Scientist: The target is an Hpt domain-containing protein from Enterocloster: MTIQEFYLHAGGNYDEVLRRLSSEVRIKKVLGMLSRDGSMQDLGAALEKKDYEGAFRAAHTLKGITMNLGITRLAEAVSELTETLRSRAENETIPRQFAAVEQLYLKTIEDISKLTGDDTPAGGEDGGKTIQSPDC

The starting binder is a nanobody: QVQLQESGGGLVQAGGSLRLSCAVSGIAISDAIMYWYRQAPGKQRELVAIIFKGGSTMYADSAKGRFTISRDNTKNTVYLQMDNLKPEDTAVYYCNADDRYRSYWGQGTQVTVSS

Structure prediction before any mutation:
Amino acid sequence: MTIQEFYLHAGGNYDEVLRRLSSEVRIKKVLGMLSRDGSMQDLGAALEKKDYEGAFRAAHTLKGITMNLGITRLAEAVSELTETLRSRAENETIPRQFAAVEQLYLKTIEDISKLTGDDTPAGGEDGGKTIQSPDC
Amino acid sequence: QVQLQESGGGLVQAGGSLRLSCAVSGIAISDAIMYWYRQAPGKQRELVAIIFKGGSTMYADSAKGRFTISRDNTKNTVYLQMDNLKPEDTAVYYCNADDRYRSYWGQGTQVTVSS
Repeated sequence: MTIQEFYLHAGGNYDEVLRRLSSEVRIKKVLGMLSRDGSMQDLGAALEKKDYEGAFRAAHTLKGITMNLGITRLAEAVSELTETLRSRAENETIPRQFAAVEQLYLKTIEDISKLTGDDTPAGGEDGGKTIQSPDC
Repeated sequence: QVQLQESGGGLVQAGGSLRLSCAVSGIAISDAIMYWYRQAPGKQRELVAIIFKGGSTMYADSAKGRFTISRDNTKNTVYLQMDNLKPEDTAVYYCNADDRYRSYWGQGTQVTVSS
């Protein structure tokens, strides 16, 4: 999967993200961090416990991350849930809104895996060098 | 011209704390994405923490729960609070800023954690 294909699927604008994060190498690195970010898990756990304050904080964090990374479809779903959670109270729409976020999140994580693990031939070869040079 | 100057490094015992600062001139940090990286001897430089425009943060697994990135836009300064330090945190720590298509680096500050 190319970075252009990733952003097409995400409904985002790659050129805008490139202006924010300066390089494709940096964008891929930061997208990989999203795969290990705890906000989605925190959101799910908080909702399961009916901790709506914790749910709001996790959703608000995830919204900020996804907006900055240009993951627009996911960011929109998270934004809708964040607005519902702003009251810090139970709401009958939360289960539907969370299901939409979860579906888009899982798709996004899968696509990030394809993006950062691409060029792997049959046999599981690791593609690329792990050089962390400043890119300008 | 843009300059990033790290400070606050030093020698600390395991379990201790340090607060790194990155003073920035030439750009407003509110308009940039700010990063902390580190490079241990013989290892590649690794991303530790990010603070995005708008204030959302992300952390590497090695930093979660122990490190906190923050900023003060009025002082144009980014911080890394490091708690419960371990010997494996020994590295040169670098501040980094992305501002449009440009990326700027500080010179680094040494953090040494003794057992």

Where do they meet?

Colleague: On a mostly helical face, with target arginines R19, R20, R26 and R36 around nonpolar L21, V30, M33, L34 and I65, and N68 nearby. Numbering is sequential along each chain, not an antibody scheme. Every structure and outcome here is computed, not measured.

Scientist: The first candidate has K53->T in CDR2 and Y101->H in CDR3. K53's backbone hydrogen-bonds to target N68, and Y101 grazes target R19. How does it rank against the start?

Colleague: Higher, in the prediction, so it becomes the current lead. T53 hydrogen-bonds to N68, and H101 brushes target R19 and K129. Shedding a positive charge near arginines may help, although binder R100 now approaches target R20. Neither mutation is isolated.

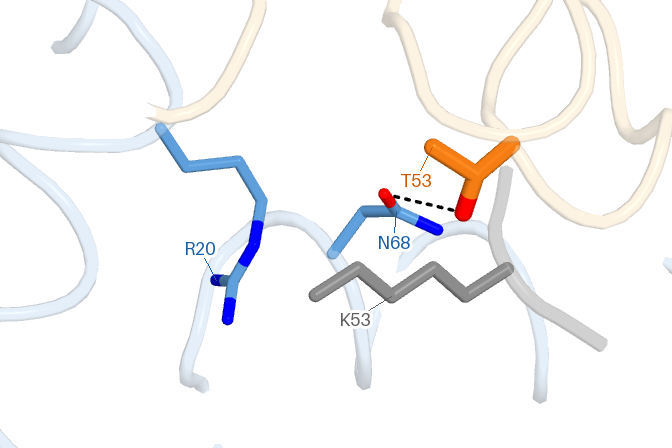
K53->T beside target R20 and N68, with the old side chain gray, the new orange and target residues blue. In every panel, a dashed line is a polar contact in that particular model; the text counts only contacts that most of the models share.

Scientist: Binder M58, in CDR2, rests against target M33, L34, D37 and I65, and S103, in CDR3, against target K129. Do M58->V and S103->W improve the binder?

Colleague: It appears not; predicted binding worsens greatly, and no reliable pose emerges. Valine may be too short for that patch, or tryptophan too bulky for its spot.

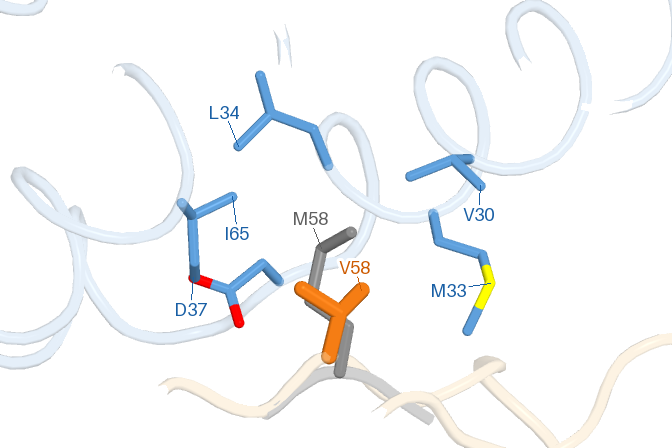
M58->V with target M33, L34, D37 and I65.

Scientist: Take T53->I and D99->T. T53 bonds to target N68, while D99, in CDR3, skims target R19 and R20. Would this bind less well than the current lead?

Colleague: No, it is predicted to bind better, and both mutations carry forward. The pose shifts: I53 lies against R20 and bonds to N68 through its backbone, T99 stays marginal, and binder R100 moves away from R20. Isoleucine plausibly suits the nonpolar stem of that arginine.

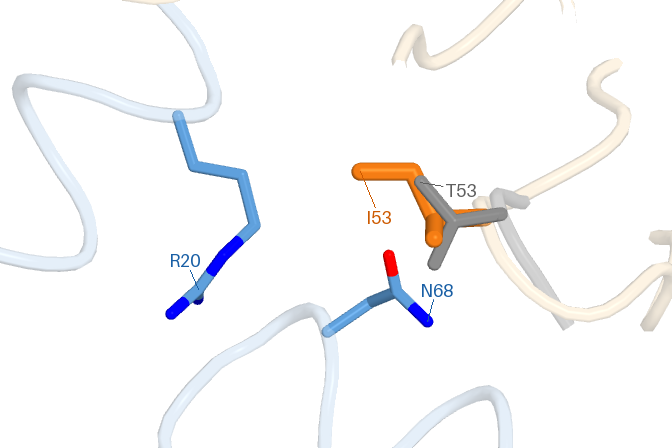
T53->I with target R20 and N68.

Scientist: I53->K and H101->Y restore starting residues, replacing the isoleucine on target R20 and N68 and the histidine grazing target R19. Worth keeping?

Colleague: No, predicted binding declines sharply. K53 hardly reaches N68, Y101 has no stable contact, and binder Y35 loses its hydrogen bond to target R26. Lysine near R20 probably suffers charge repulsion.

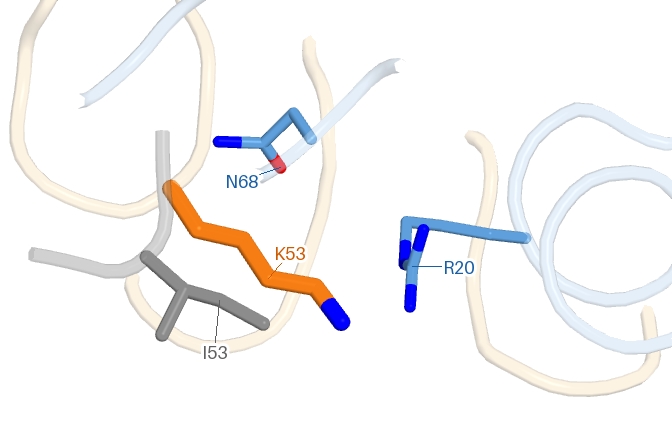
I53->K with target R20 and N68.

Scientist: In CDR2, F52 sits against target V30, I65 and N68, and M58 covers the patch around target M33. Where does a candidate with F52->T and M58->I rank?

Colleague: Far below the current lead, with no trustworthy pose predicted. Both replacements are shorter and branch near the backbone, so they may leave nonpolar surface uncovered.

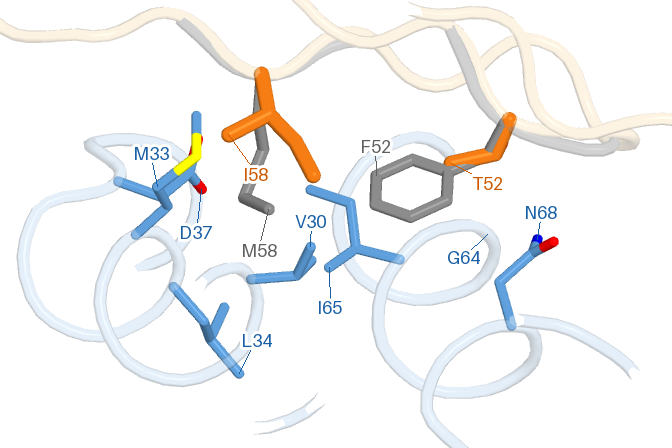
F52->T and M58->I laid onto the earlier pose, with target V30, M33, I65 and N68.

Scientist: Y35 in CDR1 and N96 in CDR3 both hydrogen-bond to target R26, and Y35 also leans on it. Are Y35->E and N96->D an improvement?

Colleague: Apparently not; modelled binding is far worse, with no settled placement. Acids seem natural partners for arginine, but these remove an aromatic ring and may crowd negative charge near binder D98.

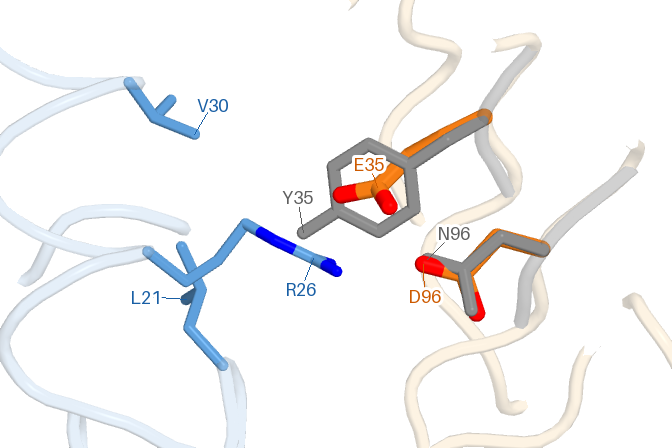
Y35->E and N96->D laid onto the earlier pose, with target L21, R26 and V30.

Scientist: Would I33->T with F52->A weaken binding? I33, in CDR1, contacts target R20 and L21, and F52 contacts target V30, I65 and N68.

Colleague: Yes, greatly, by the prediction, which finds no dependable pose. Both mutations strip away hydrophobic surface, and either could be responsible.

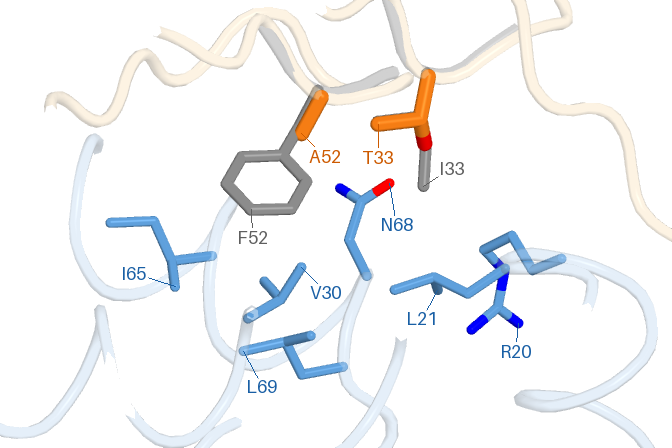
I33->T and F52->A laid onto the earlier pose, with target R20, L21, V30 and N68.

Scientist: S56, in CDR2, nestles against target T61 and G64, bonding to T61's backbone, and M58 lies on the target M33 patch. Are S56->L and M58->R worth adopting?

Colleague: No, expected binding falls steeply and the pose is unresolved. Leucine cannot make serine's side-chain hydrogen bond, and arginine would bring charge onto a largely nonpolar patch near target R36.

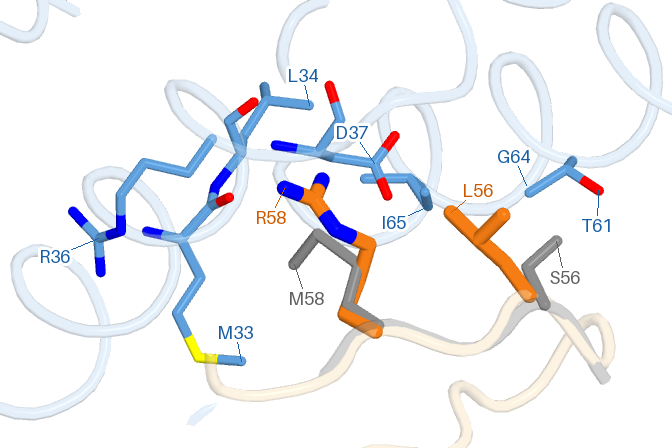
S56->L and M58->R laid onto the earlier pose, with target M33, R36, T61 and G64.

Scientist: D98, in CDR3, forms a salt bridge with target R26, hydrogen-bonds to S22 and touches L21. H101 skims target R19. How do D98->R and H101->Y rank together?

Colleague: Well below the current lead in the prediction, without a credible pose. Reversing the charge facing R26 probably turns attraction into repulsion.

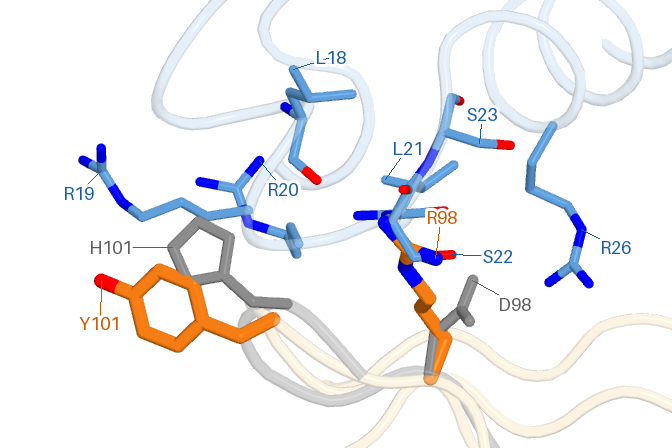
D98->R and H101->Y laid onto the earlier pose, with target R19, S22 and R26.

Scientist: Does I53->S with D98->L help? I53 meets target R20 and N68, and D98 meets target L21, S22 and R26.

Colleague: It seems not; computed binding is much worse. The pose shifts, S53 has no lasting contact, and L98 only brushes R20. Binder I33 loses R20 and L21, and Y35 loses its bond to R26. Removing the salt bridge and shrinking residue 53 may both loosen the interface.

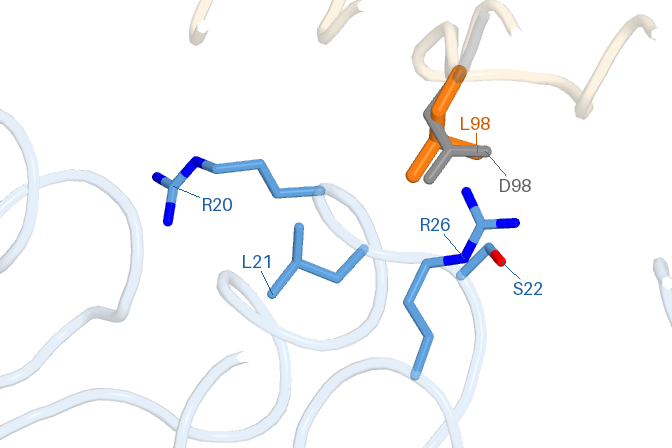
D98->L with target R20, L21, S22 and R26, the old binder laid onto the new pose.

Scientist: Would I53->L and D98->V, replacing those same partners of target R20 and R26, bind less well?

Colleague: Yes, far less well in the model. L53 keeps the backbone bond to target N68 but leaves R20, and V98 touches only target L21. Binder Y35's bond and Y37's packing with R26 also vanish, suggesting that the aspartate helps position that arginine.

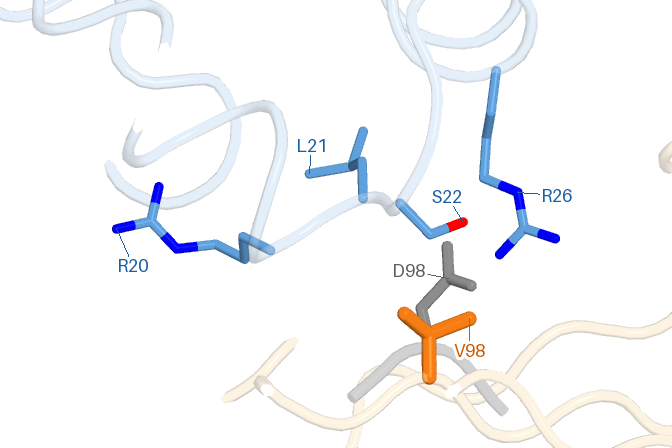
D98->V with target R20, L21, S22 and R26.

Scientist: M58->K alters the residue on target M33 and L34, and D98->F the one paired with target R26. Should they be kept?

Colleague: No, predicted binding drops heavily, with no convincing pose. Lysine resembles methionine in length but is charged, and phenylalanine cannot form a salt bridge. Either could explain it.

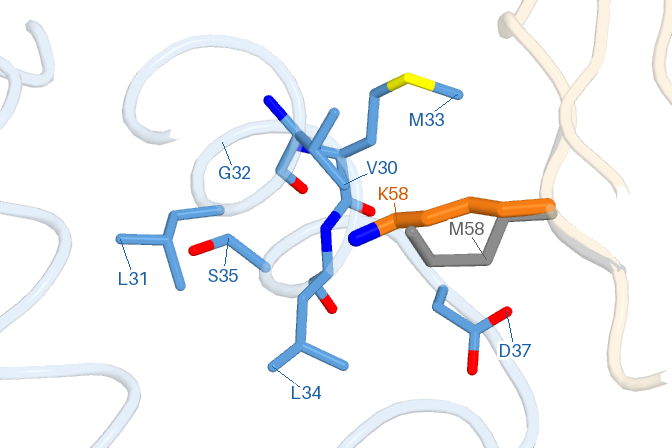
M58->K laid onto the earlier pose, with target M33, L34 and D37.

Scientist: How does M58->Y with S103->H rank? M58 covers the target M33 patch, while S103 now just grazes target S22 and R26.

Colleague: Far beneath the current lead, and the predicted placement is unreliable. A rigid ring may not fit where flexible methionine does, although the histidine could contribute.

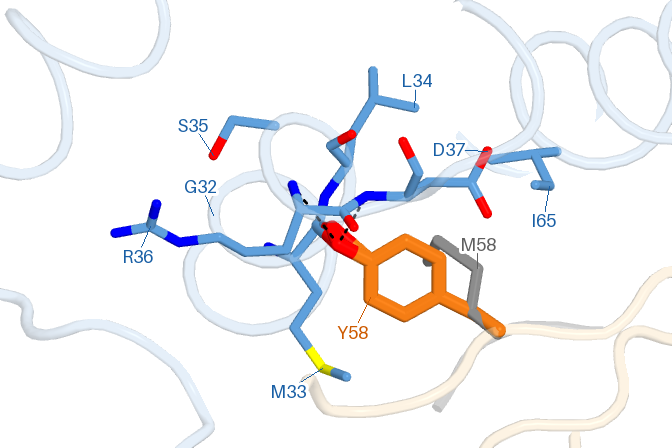
M58->Y with target M33, L34, D37 and I65.

Scientist: Y35 lies on target R26 and bonds to it, and I53 meets target R20 and N68. Is the binder improved by Y35->F and I53->T?

Colleague: It appears not; expected binding worsens markedly. F35 still rests on R26 but lacks the hydrogen-bonding hydroxyl. T53 bonds to N68 without covering R20, and binder S56 no longer packs against target T61. Both mutations probably cost something.

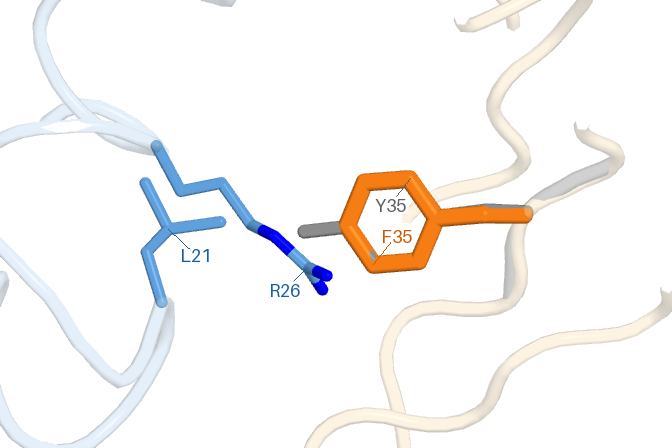
Y35->F with target L21 and R26, the old binder laid onto the new pose.

Scientist: T99 skims target R19 and R20, and H101 skims R19. Would reverting them with T99->D and H101->Y reduce binding?

Colleague: No, predicted binding is about the same, and the current lead stays. D99 grazes R19, Y101 rests on target L18 and R19, and both Y101 and binder R100 form backbone bonds with R19, without evident benefit. This candidate differs from the start only by I53, suggesting that isoleucine supplies most of the gain.

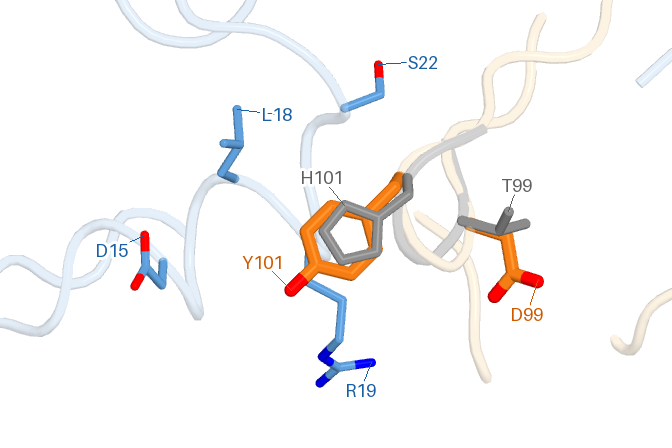
T99->D and H101->Y with target L18 and R19, the old binder laid onto the new pose.

Scientist: Y35->F removes the hydroxyl bonded to target R26, and F52->Y adds one to the ring against target V30, I65 and N68. Worth keeping?

Colleague: No, modelled binding declines greatly. The nanobody sits differently: F35 has no consistent contact, while Y52 bonds to target P95's backbone and touches target F98, A99 and E102. That probably reflects loss of the original fit more than a useful new site.

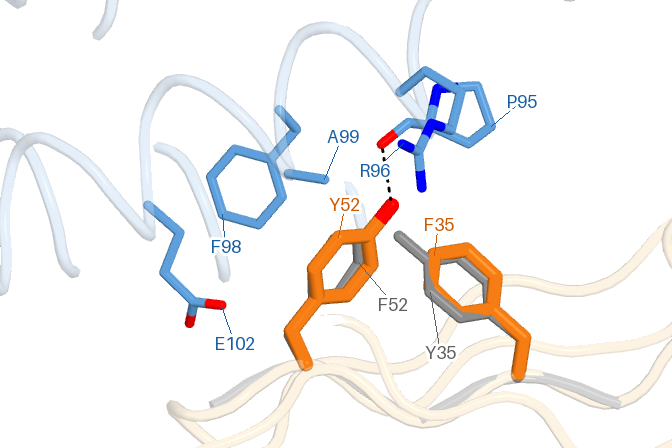
F52->Y and Y35->F with target P95, F98, A99 and E102, the old binder laid onto the new pose.

Scientist: I53 meets target R20 and N68, and R100, in CDR3, sits near the similarly charged target R19. Where do I53->L and R100->K place a candidate?

Colleague: Level with the current lead in the prediction, so it is not adopted. L53 keeps both contacts, and K100 only brushes R19. Leucine seems acceptable here, which points to D98->V as the main problem in their earlier pairing.

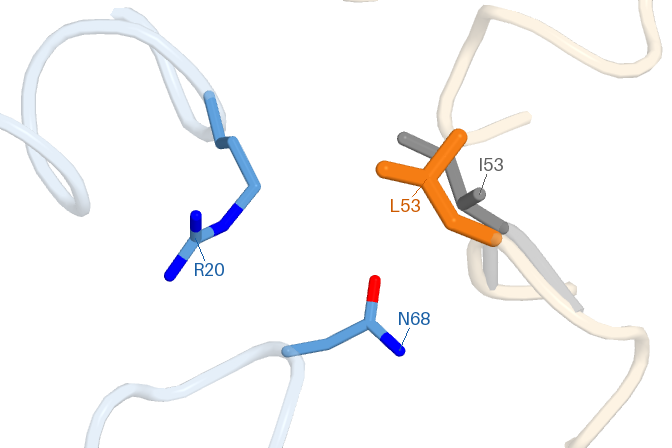
I53->L with target R20 and N68, the old binder laid onto the new pose.

Scientist: S56 fits against target T61 and G64, bonding to T61's backbone, and T99 grazes target R19 and R20. Do S56->T and T99->H improve things?

Colleague: It appears not; predicted binding worsens. T56 touches target G64 and I65 but loses T61, and H99 has no stable contact. Binder D61 gains packing on target R36, but F52 loses target V30 and I65, and I53 its N68 bond. The added methyl may displace CDR2.

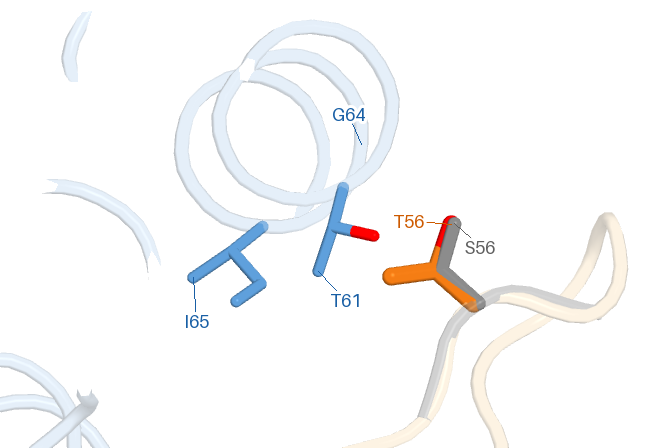
S56->T with target T61, G64 and I65, the old binder laid onto the new pose.

Scientist: Which design is best overall?

Colleague: The current lead, carrying K53->I, D99->T and Y101->H. It is predicted to bind far better than the start, with a confidently modelled interface: QVQLQESGGGLVQAGGSLRLSCAVSGIAISDAIMYWYRQAPGKQRELVAIIFIGGSTMYADSAKGRFTISRDNTKNTVYLQMDNLKPEDTAVYYCNADTRHRSYWGQGTQVTVSS

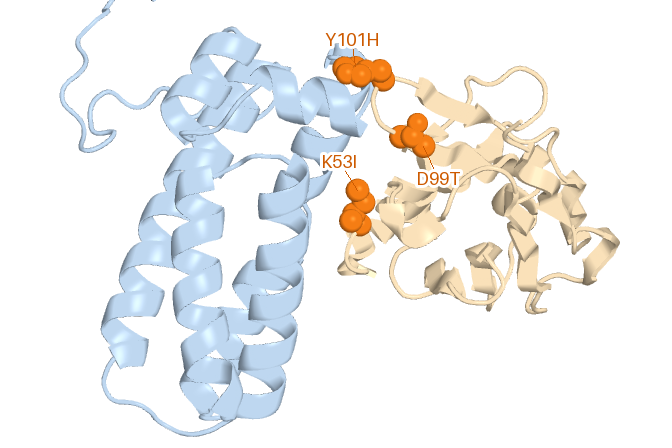
The final complex, target pale blue and binder pale orange, with side chains that differ from the start as orange spheres.

Scientist: What does this target want from a binder?

Colleague: The predictions favor surrounding target R26 with an acid at binder position 98 and hydrogen bonds from Y35, Y37 and N96. They favor hydrophobic cover from binder I33 on target R20 and L21, and from binder L47, I50, F52 and M58 around target V30, M33 and I65. Position 53 suits isoleucine or leucine against target R20, and 56 a small serine. Binder D61 and K64 hold target R36, though neither is varied, while positions 99 to 101 look more forgiving.

The predictions argue against lysine at 53, losing D98's charge or Y35's hydroxyl, and replacing F52 or M58. Because mutations come in pairs, those individual preferences remain inferences.